Scientist: The target is a tail fiber assembly protein from Wohlfahrtiimonas: MKTKHFKDKNNNLFGIIIHKENAETWESEIQEDWTEITIEEARDIANPPLTQEELDAQKEAENQAFLASETRRTNDAITVLDDAIEFELATNEEMVQHKELRKYRLMLSRVPNQETWLLNPVWPICPEFFKPKE

The starting antibody Fv is: VH: QVQLQESGAEVMKPGASVKISCKATGYTFTDYAMEWMKQRPGGGLEYIGEIYPKGAIAYYNEKFKGKATFTADTSSNTAYMQLSSLTSEDSAVYYCARGRGTRDYWGQGTTLTVSS VL: DIELTQSPATLSVTPGDSVSLSCRASQSIRVKLHWYQQKSHEPPRLLIKYALLRASGIPSRFSGSGSGTDFTLSINSVETEDFGMYFCGQSSQNPYTFGGGTKLEIK

Folding the sequences together gives this model.
């Protein structure tokens, strides 16, 4: 069983279900001002816009998830450097990185205190050496 | 108050077809997709697909193409799922759910039993 | 298709215990994971949407965490009405998929 999708000049959507009773006649149901479209195009037209509440919910969830992930990533990196310092294996560069990461961690911990949290936080600048590879 | 009311339980013979309905109240029917799910004995949930009632735009999980057919009647705010060529593998509880993937409201379920 | 793997399959606990249920995705789904509770002979009920956000009317003892591929549903101080099945479901990519479920049962 197949369905063909169409739009008219006003972007109204139409579908024709092809079954055995109309297998030889289904094309006569197509109106003159219809243009055949893909299912993907039809879904895009039919899909109502997300409400502001839905958009906000997704944005809030993404911000919360980003804070948690970035904090964990930063903590893991600090832990490795803590070990390097404890065993006297840290280079001068690693000492600088350790200080930068601890500052970054502190600033991340303060993001929830912003008046614009949860929806519109201002993120601390990630140290250049710590930015994720593209 | 959002409510999805499914049609009653069905007992069917192999090879038959069945049409399950899901009547929506308490919201604008054409603003949301209606999802359909299958739950077999043993508890697993499977997504069958969804219909956007505006324009009757349907997406089917590949596993259910040829088995399930979705329609919607915007004058009665009712979505339908037809299951064709029934076998014992189609015995399950079928749910409609309002969603854009979150499925915030579910129908009560329709039990389908296919037996000889 | 995105596979969701829930563990453990069964958790046996005493009321008052705190528990965590795991859901792991076969690829990143960001925060588009949702948790459902299903009691015997009932439809699923949305508990947590977008991995982290409680649905309306859900008690605060339920919480969600995680993003990407690893997700956790936590229940602080399980109550007798909490026993049942718990499913995760993803809405990142069609076809949408569900985990196999975790049964929470009384010890």
């Amino acid at each position: 069983m197949k369905t063909k999708h169409f739009k008219d000049k006003n972007n109204n959507l139409f579908g024709i279900i092809i079954h055995k009773e109309n297998a030889e006649t289904w094309e006569s149901e197509i109106q003159e001002d219809w243009t055949e479209i893909t299912i993907e195009e039809a879904r895009d037209i039919a899909n109502p816009p997300l409400t502001q509440e839905e958009l906000d919910a997704q944005k809030e969830a993404e911000n919360q998830a980003f804070l948690a992930s970035e904090t964990r990533r930063t903590n893991d990196a600090i832990t490795v450097l803590d070990d390097a310092i404890e065993f006297e294996l840290a280079t001068n560069e690693e000492m600088v990185q350790h200080k930068e990461l601890r500052k970054y961690r502190l600033m991340l911990s303060r993001v929830p205190n912003q008046e614009t949290w949860l929806l519109n936080p201002v993120w601390p600048i990630c140290p250049e050496f710590f930015k994720p590879k593209e | 108050q959002v409510q999805l009311q499914e049609s009653g339980a069905e007992v069917m013979k192999p090879g038959a077809s069945v049409k399950i309905s899901c009547k929506a109240t308490g919201y604008t029917f054409t603003d949301y997709a209606m999802e359909w799910m299958k739950q077999r004995p043993g508890g697993g949930l499977e997504y069958i697909g969804e219909i956007y009632p505006k324009g009757a735009i349907a997406y089917y999980n590949e596993k259910f193409k040829g088995k399930a057919t979705f329609t919607a009647d915007t004058s009665s705010n009712t979505a339908y799922m037809q299951l064709s060529s029934l076998t014992s593998e189609d015995s399950a509880v079928y749910y409609c759910a309002r969603g854009r993937g979150t499925r915030d409201y579910w129908g009560q379920g329709t039990t389908l039993t296919v037996s000889s | 298709d995105i596979e969701l793997t829930q563990s453990p399959a069964t958790l046996s606990v005493t009321p008052g215990d705190s528990v965590s249920l795991s859901c792991r995705a076969s690829q990143s789904i960001r925060v588009k994971l949702h948790w459902y509770q299903q009691k015997s002979h009932e439809p699923p009920r949305l508990l947590i949407k977008y991995a982290l956000l409680r649905a309306s009317g859900i008690p605060s003892r339920f919480s969600g965490s995680g993003s990407g591929t690893d997700f956790t549903l936590s229940i602080n101080s399980v109550e007798t009405e909490d026993f049942g099945m718990y499913f995760c479901g993803q809405s990142s990519q069609n076809p949408y998929t569900f985990g196999g479920g975790t049964k929470l049962e009384i010890k």

Colleague: All structures and binding outcomes here are computed predictions, so experiments might show something different.

Scientist: Numbering sequentially along the heavy chain (HC) and light chain (LC), does the binder attach better after HC Tyr59 to His, LC Arg30 to Trp and LC Leu52 to Ile?

Colleague: No, it is predicted to attach less well. Neither version is placed reliably on the target, so contacts cannot explain why. The starting design remains our reference, the best so far.

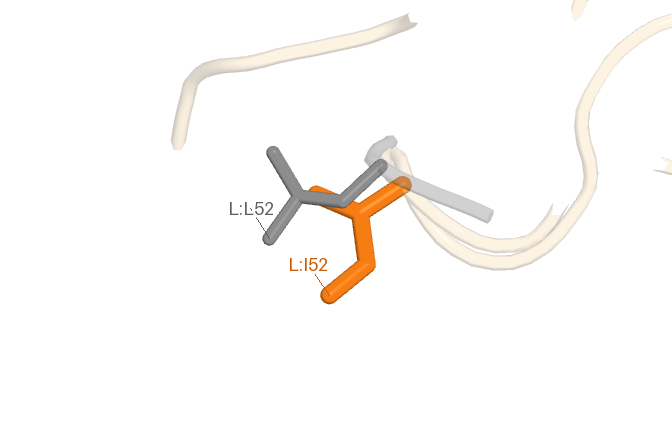
LC Leu52 to Ile is overlaid on the mutant's pose, old side chain gray and new orange, with no target residue (blue elsewhere) near enough to draw. Throughout, dashed lines are the polar contacts of just the one model drawn; the discussion ignores those that don't recur across predictions.

Scientist: If built, would a mutant with HC Arg100 to Asn and LC Val31 to Tyr beat the reference?

Colleague: Probably not; it is expected to fall short. Its position is also uncertain, and neither change can be singled out.

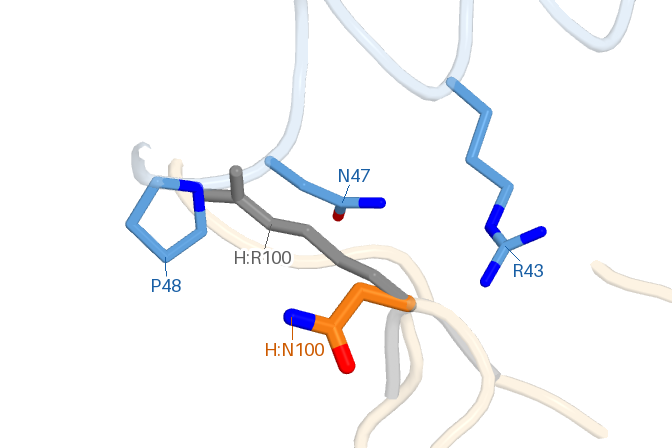
HC Arg100 to Asn is overlaid on the mutant's pose, beside target Arg43, Asn47 and Pro48.

Scientist: Does HC Lys54 to Leu reduce affinity?

Colleague: No, predicted affinity seems steady. A pose emerges, but this CDR-H2 leucine only grazes target Leu13 and Ala46, perhaps burying too little surface to help.

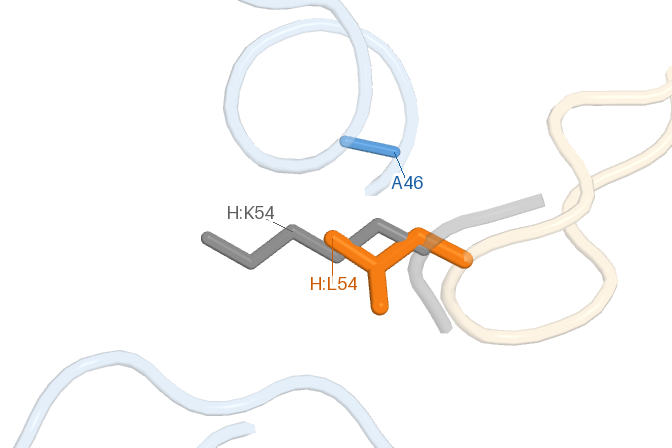
HC Lys54 to Leu is shown with target Ala46.

Scientist: Does the binder attach better after HC Ala33 to Thr and LC Ile29 to Val?

Colleague: No, about as before in the prediction. The threonine, in CDR-H1, rests against target Pro48, while the valine makes no lasting contact. Neither is kept.

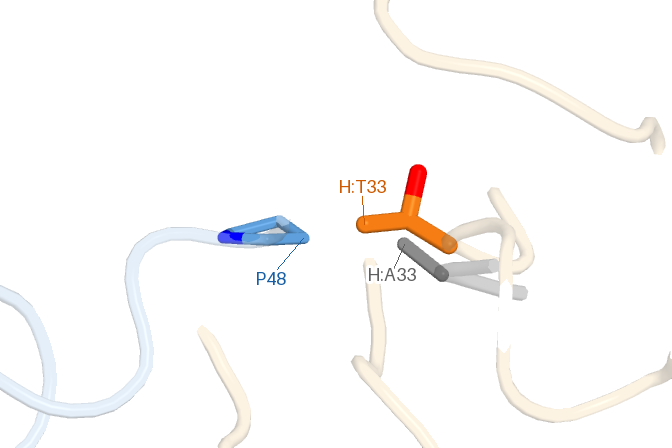
HC Ala33 to Thr is shown with target Pro48.

Scientist: Would LC Arg30 to Leu beat the reference?

Colleague: Probably not; they are predicted to be even. CDR-L1 loses a positive charge, but there is no dependable pose to interpret.

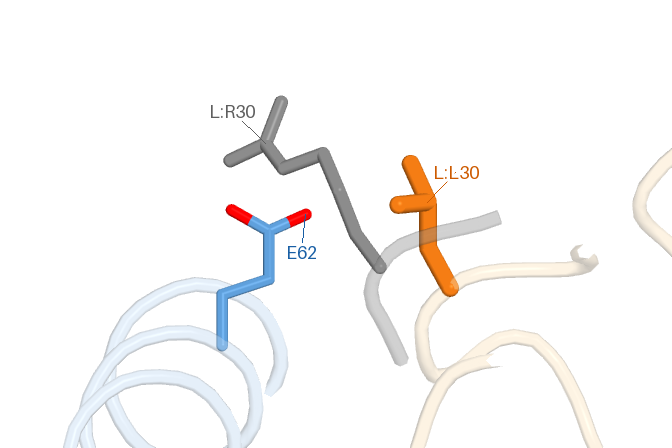
LC Arg30 to Leu is shown with target Glu62.

Scientist: Do HC Asp31 to Lys, Ile57 to Ser and Gly99 to Lys together reduce affinity?

Colleague: Yes, computed affinity decreases. The HC loops become more positive and lose a hydrophobic side chain, but without a settled pose the cause is unclear.

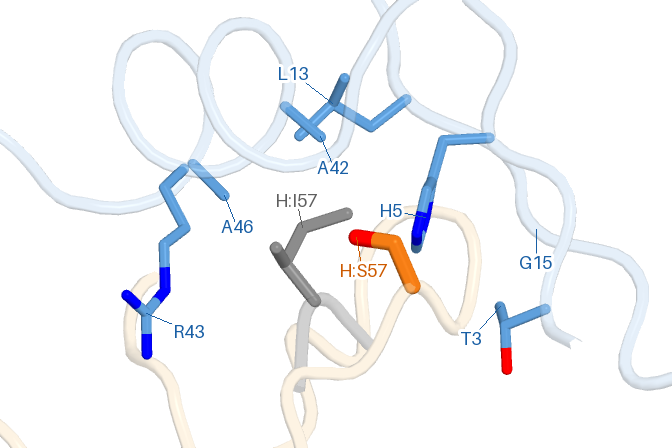
HC Ile57 to Ser is shown with target residues including Leu13, Ala42, Arg43 and Ala46.

Scientist: Does the binder attach better after HC Ala33 to Thr and LC Leu52 to Asn?

Colleague: Yes, it is predicted to attach far better, and this becomes the reference. The previously uncertain binder now has a defined pose, with HC Thr33 against target Pro48. In CDR-L2, Asn52 nestles against target Ala61 and Gln64, hydrogen bonding to Gln64 and the Ala61 backbone.

An amide can make those bonds, whereas leucine cannot. Since the earlier mutant containing HC Thr33 only draws even, the asparagine plausibly matters, but it is not tested alone.

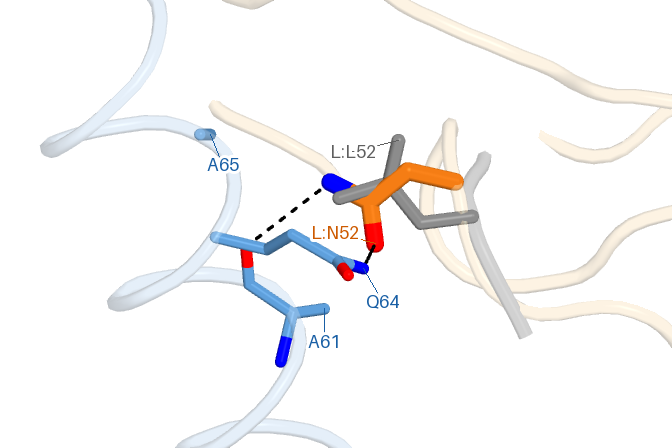
LC Leu52 to Asn is shown with target Ala61, Gln64 and Ala65.

Scientist: Would LC Tyr50 to Gln beat this new reference?

Colleague: Probably not; it is expected to fall far short. This CDR-L2 tyrosine lies along a target helix at Ala57, Gln58 and Ala61, and hydrogen bonds to Gln58. With glutamine, the pose becomes uncertain, suggesting that a flexible amide cannot replace the broad ring.

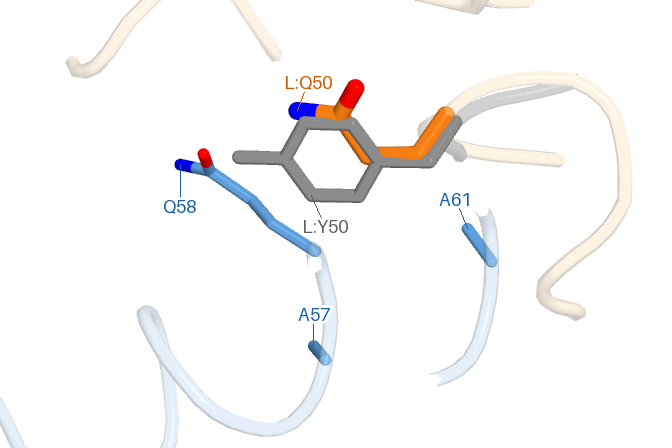
LC Tyr50 to Gln is overlaid on the reference pose, beside target Ala57, Gln58 and Ala61.

Scientist: Do HC Tyr52 to Arg and HC Arg100 to Tyr reduce affinity?

Colleague: Yes, predicted affinity drops sharply. In the reference, HC Tyr52 leans on target Ala46 and Asn47. Arg100, in CDR-H3, hydrogen bonds to the target backbone at Pro48 and Pro49, lies against Leu50 and Glu54, and forms a salt bridge with Glu54. The mutant has no reliable placement. Tyrosine lacks arginine's charge and multiple hydrogen bond donors, though either change could be responsible.

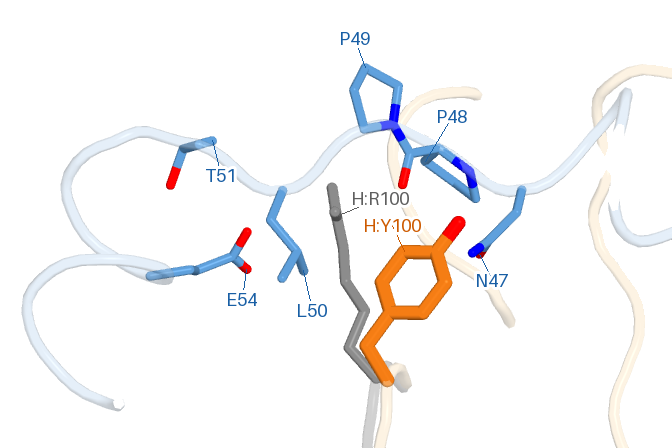
HC Arg100 to Tyr is overlaid on the reference pose, beside target Asn47 through Thr51 and Glu54.

Scientist: Does the binder attach better after LC Tyr50 to Leu?

Colleague: No, it is predicted to attach far less well. The tyrosine's fit against the helix again gives way to an uncertain pose. With both polar and aliphatic replacements faring badly, the ring's size and flatness probably matter.

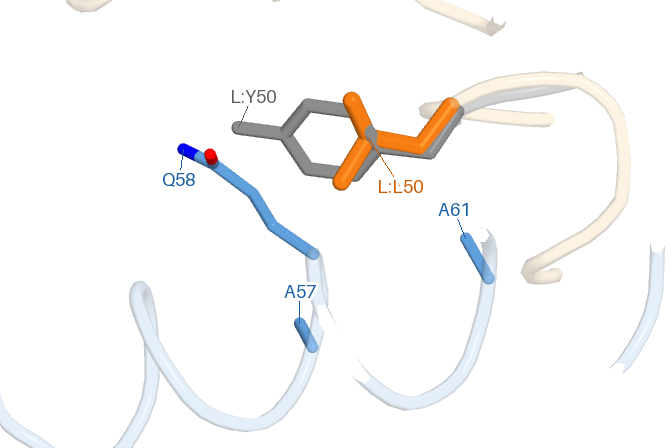
LC Tyr50 to Leu is overlaid on the reference pose, beside target Ala57, Gln58 and Ala61.

Scientist: If built, would the LC Arg30 to His mutant beat the reference?

Colleague: Probably not; modelled binding is far weaker. The arginine forms a salt bridge with target Glu62, and with histidine no clear pose remains. Shorter and mostly uncharged, histidine likely cannot keep that bridge. Leucine may be tolerated here in the starting design because that design has no settled interface to lose.

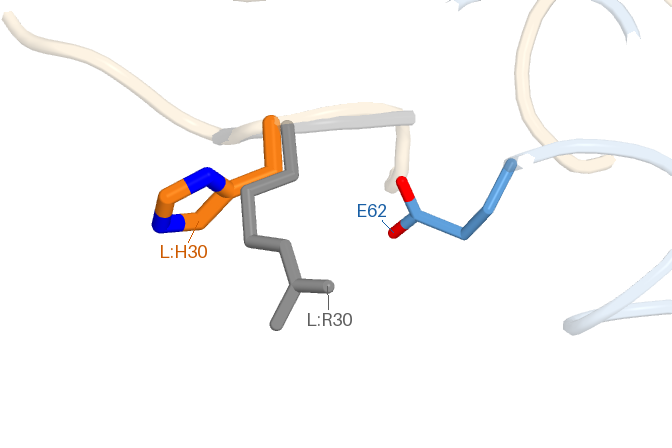
LC Arg30 to His is overlaid on the reference pose, beside target Glu62.

Scientist: Does LC Lys32 to Leu reduce affinity?

Colleague: No, predicted affinity increases, and the change joins the reference. In CDR-L1, the lysine only brushes target Gln58, whereas leucine sits against it. Leucine may cover the glutamine's methylene groups without the cost of burying a charge. LC Tyr50 loses its hydrogen bond to Gln58, so that bond appears dispensable.

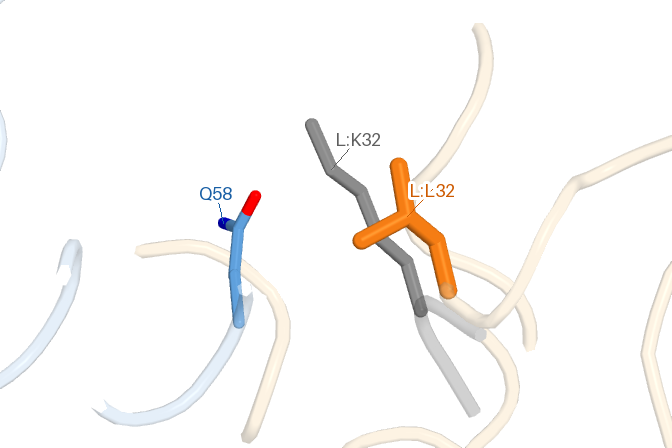
LC Lys32 to Leu is shown with target Gln58.

Scientist: Does the binder attach better after HC Tyr32 to His?

Colleague: No, modelled binding is about as before, so the reference stands. This CDR-H1 tyrosine just skims target Glu54 and histidine makes no persistent contact, so little seems at stake.

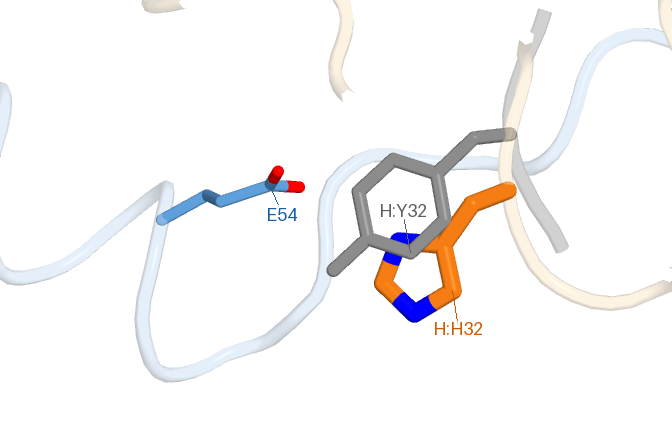
HC Tyr32 to His is shown with target Glu54.

Scientist: Would a mutant combining HC Asp31 to Trp, Ala56 to Ser and Ala58 to Trp beat the reference?

Colleague: Probably not; it is predicted to fall far short. HC Trp31 grazes target Pro48, where aspartate has no stable contact. The alanines' faint contacts disappear, HC Ala56's with target His5 and HC Ala58's with target Ile39 and Arg43. The pose shifts, and HC Tyr52 loses its packing against target Pro48. Added bulk may displace the binder, but no single change can be blamed.

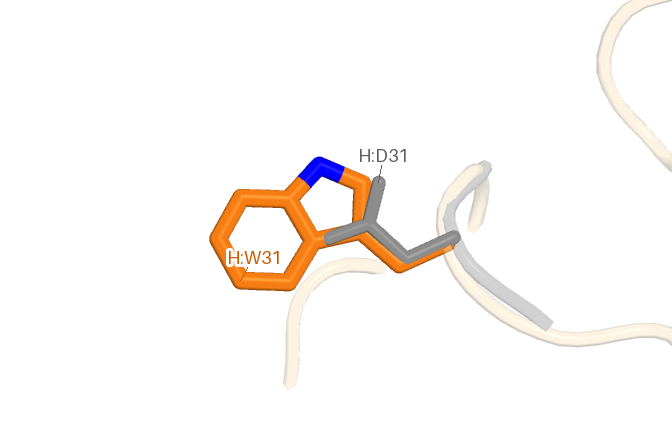
HC Asp31 to Trp is overlaid on the mutant's pose, with no target residue near enough to draw.

Scientist: Do HC Tyr52 to Ile and LC Tyr50 to Gln reduce affinity?

Colleague: Yes, computed affinity falls steeply. The HC ring against target Pro48 and the LC ring against target Ala57, Gln58 and Ala61 both go, leaving the pose unresolved. The LC change is already very damaging alone, so the isoleucine's effect is unknown.

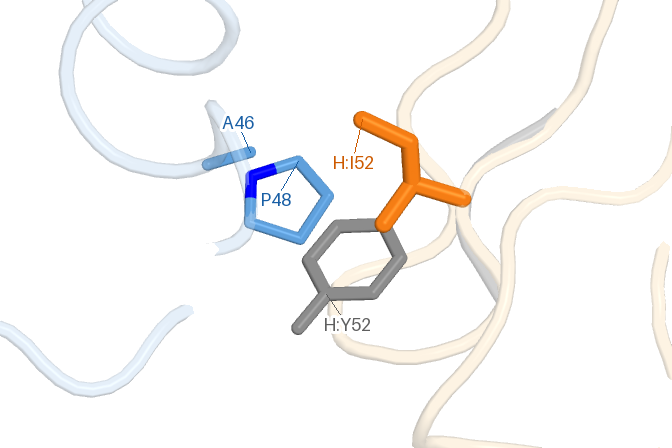
HC Tyr52 to Ile is overlaid on the reference pose, beside target Ala46 and Pro48.

Scientist: Does the binder attach better after HC Gly55 to Tyr?

Colleague: No, it is predicted to attach about as before, and the reference stays. This CDR-H2 glycine lightly touches target Leu13, Phe14 and Gly15. Tyrosine presses against Leu13 and Ala46, but HC Ile57 loses its own packing on Ala46, perhaps cancelling the gain.

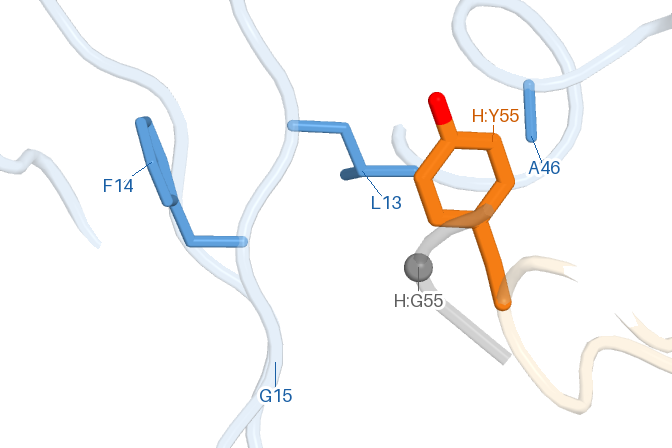
HC Gly55 to Tyr is shown with target Leu13, Phe14, Gly15 and Ala46.

Scientist: Would HC Gly55 to Tyr with HC Gly99 to Arg and LC Asn94 to Arg beat the reference?

Colleague: Most likely, yes; predicted binding improves, and all three are kept. The tyrosine again replaces glancing contacts with packing on target Leu13 and Ala46. HC Arg99, like the glycine, has no stable target contact, and Arg94 in CDR-L3 merely brushes target Asn47, where asparagine has no lasting contact.

Elsewhere, HC Tyr52 gains packing on target Asn47, while HC Arg100 gains target Thr51 but loses its Glu54 salt bridge. Since the tyrosine alone is neutral, one or both new arginines may help indirectly, though the contacts do not establish how.

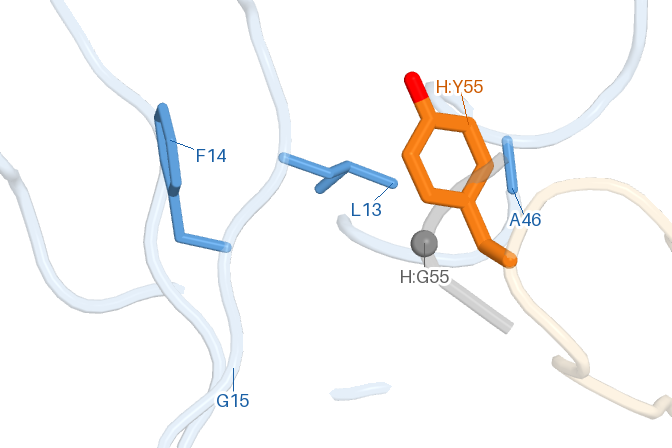
HC Gly55 to Tyr is shown in the combined mutant with target Leu13, Phe14, Gly15 and Ala46.

Scientist: Which design is best overall?

Colleague: The one carrying HC Thr33, Tyr55 and Arg99 with LC Leu32, Asn52 and Arg94. It is predicted to bind far better than the start, with moderate confidence in its interface: VH: QVQLQESGAEVMKPGASVKISCKATGYTFTDYTMEWMKQRPGGGLEYIGEIYPKYAIAYYNEKFKGKATFTADTSSNTAYMQLSSLTSEDSAVYYCARRRGTRDYWGQGTTLTVSS VL: DIELTQSPATLSVTPGDSVSLSCRASQSIRVLLHWYQQKSHEPPRLLIKYANLRASGIPSRFSGSGSGTDFTLSINSVETEDFGMYFCGQSSQRPYTFGGGTKLEIK

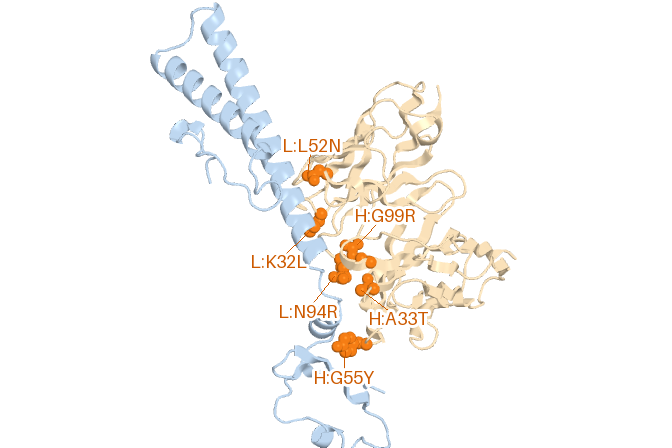
The final complex shows the target in pale blue, the binder in pale orange and the changed side chains as orange spheres.

Scientist: What does this target want from a binder?

Colleague: Along the target helix from Glu54 to Gln64, the predictions favor an LC with a long, positive side chain at 30 for Glu62, leucine at 32 against Gln58, and a small amide at 52 for Gln64 and the Ala61 backbone. They strongly favor LC Tyr50, which finally covers target Ala57 and Gln58 and hydrogen bonds to Glu54. LC Val31 and Leu53 add nonpolar packing.

In the HC, the favored design sets Thr33 against target Pro48, and Arg100 against the same loop, bonding to the Pro49 backbone. HC Tyr52, Tyr55, Ile57 and Tyr59 spread aromatic and aliphatic surface around target Leu13, Arg43 and Ala46, while the HC Ala58 backbone hydrogen bonds to Arg43. These HC preferences are less certain, resting mostly on combined changes.

The predictions argue against replacing LC Tyr50 or Arg30 once this interface forms and, more tentatively, against removing HC Tyr52 or Arg100 or crowding the HC loops with tryptophans.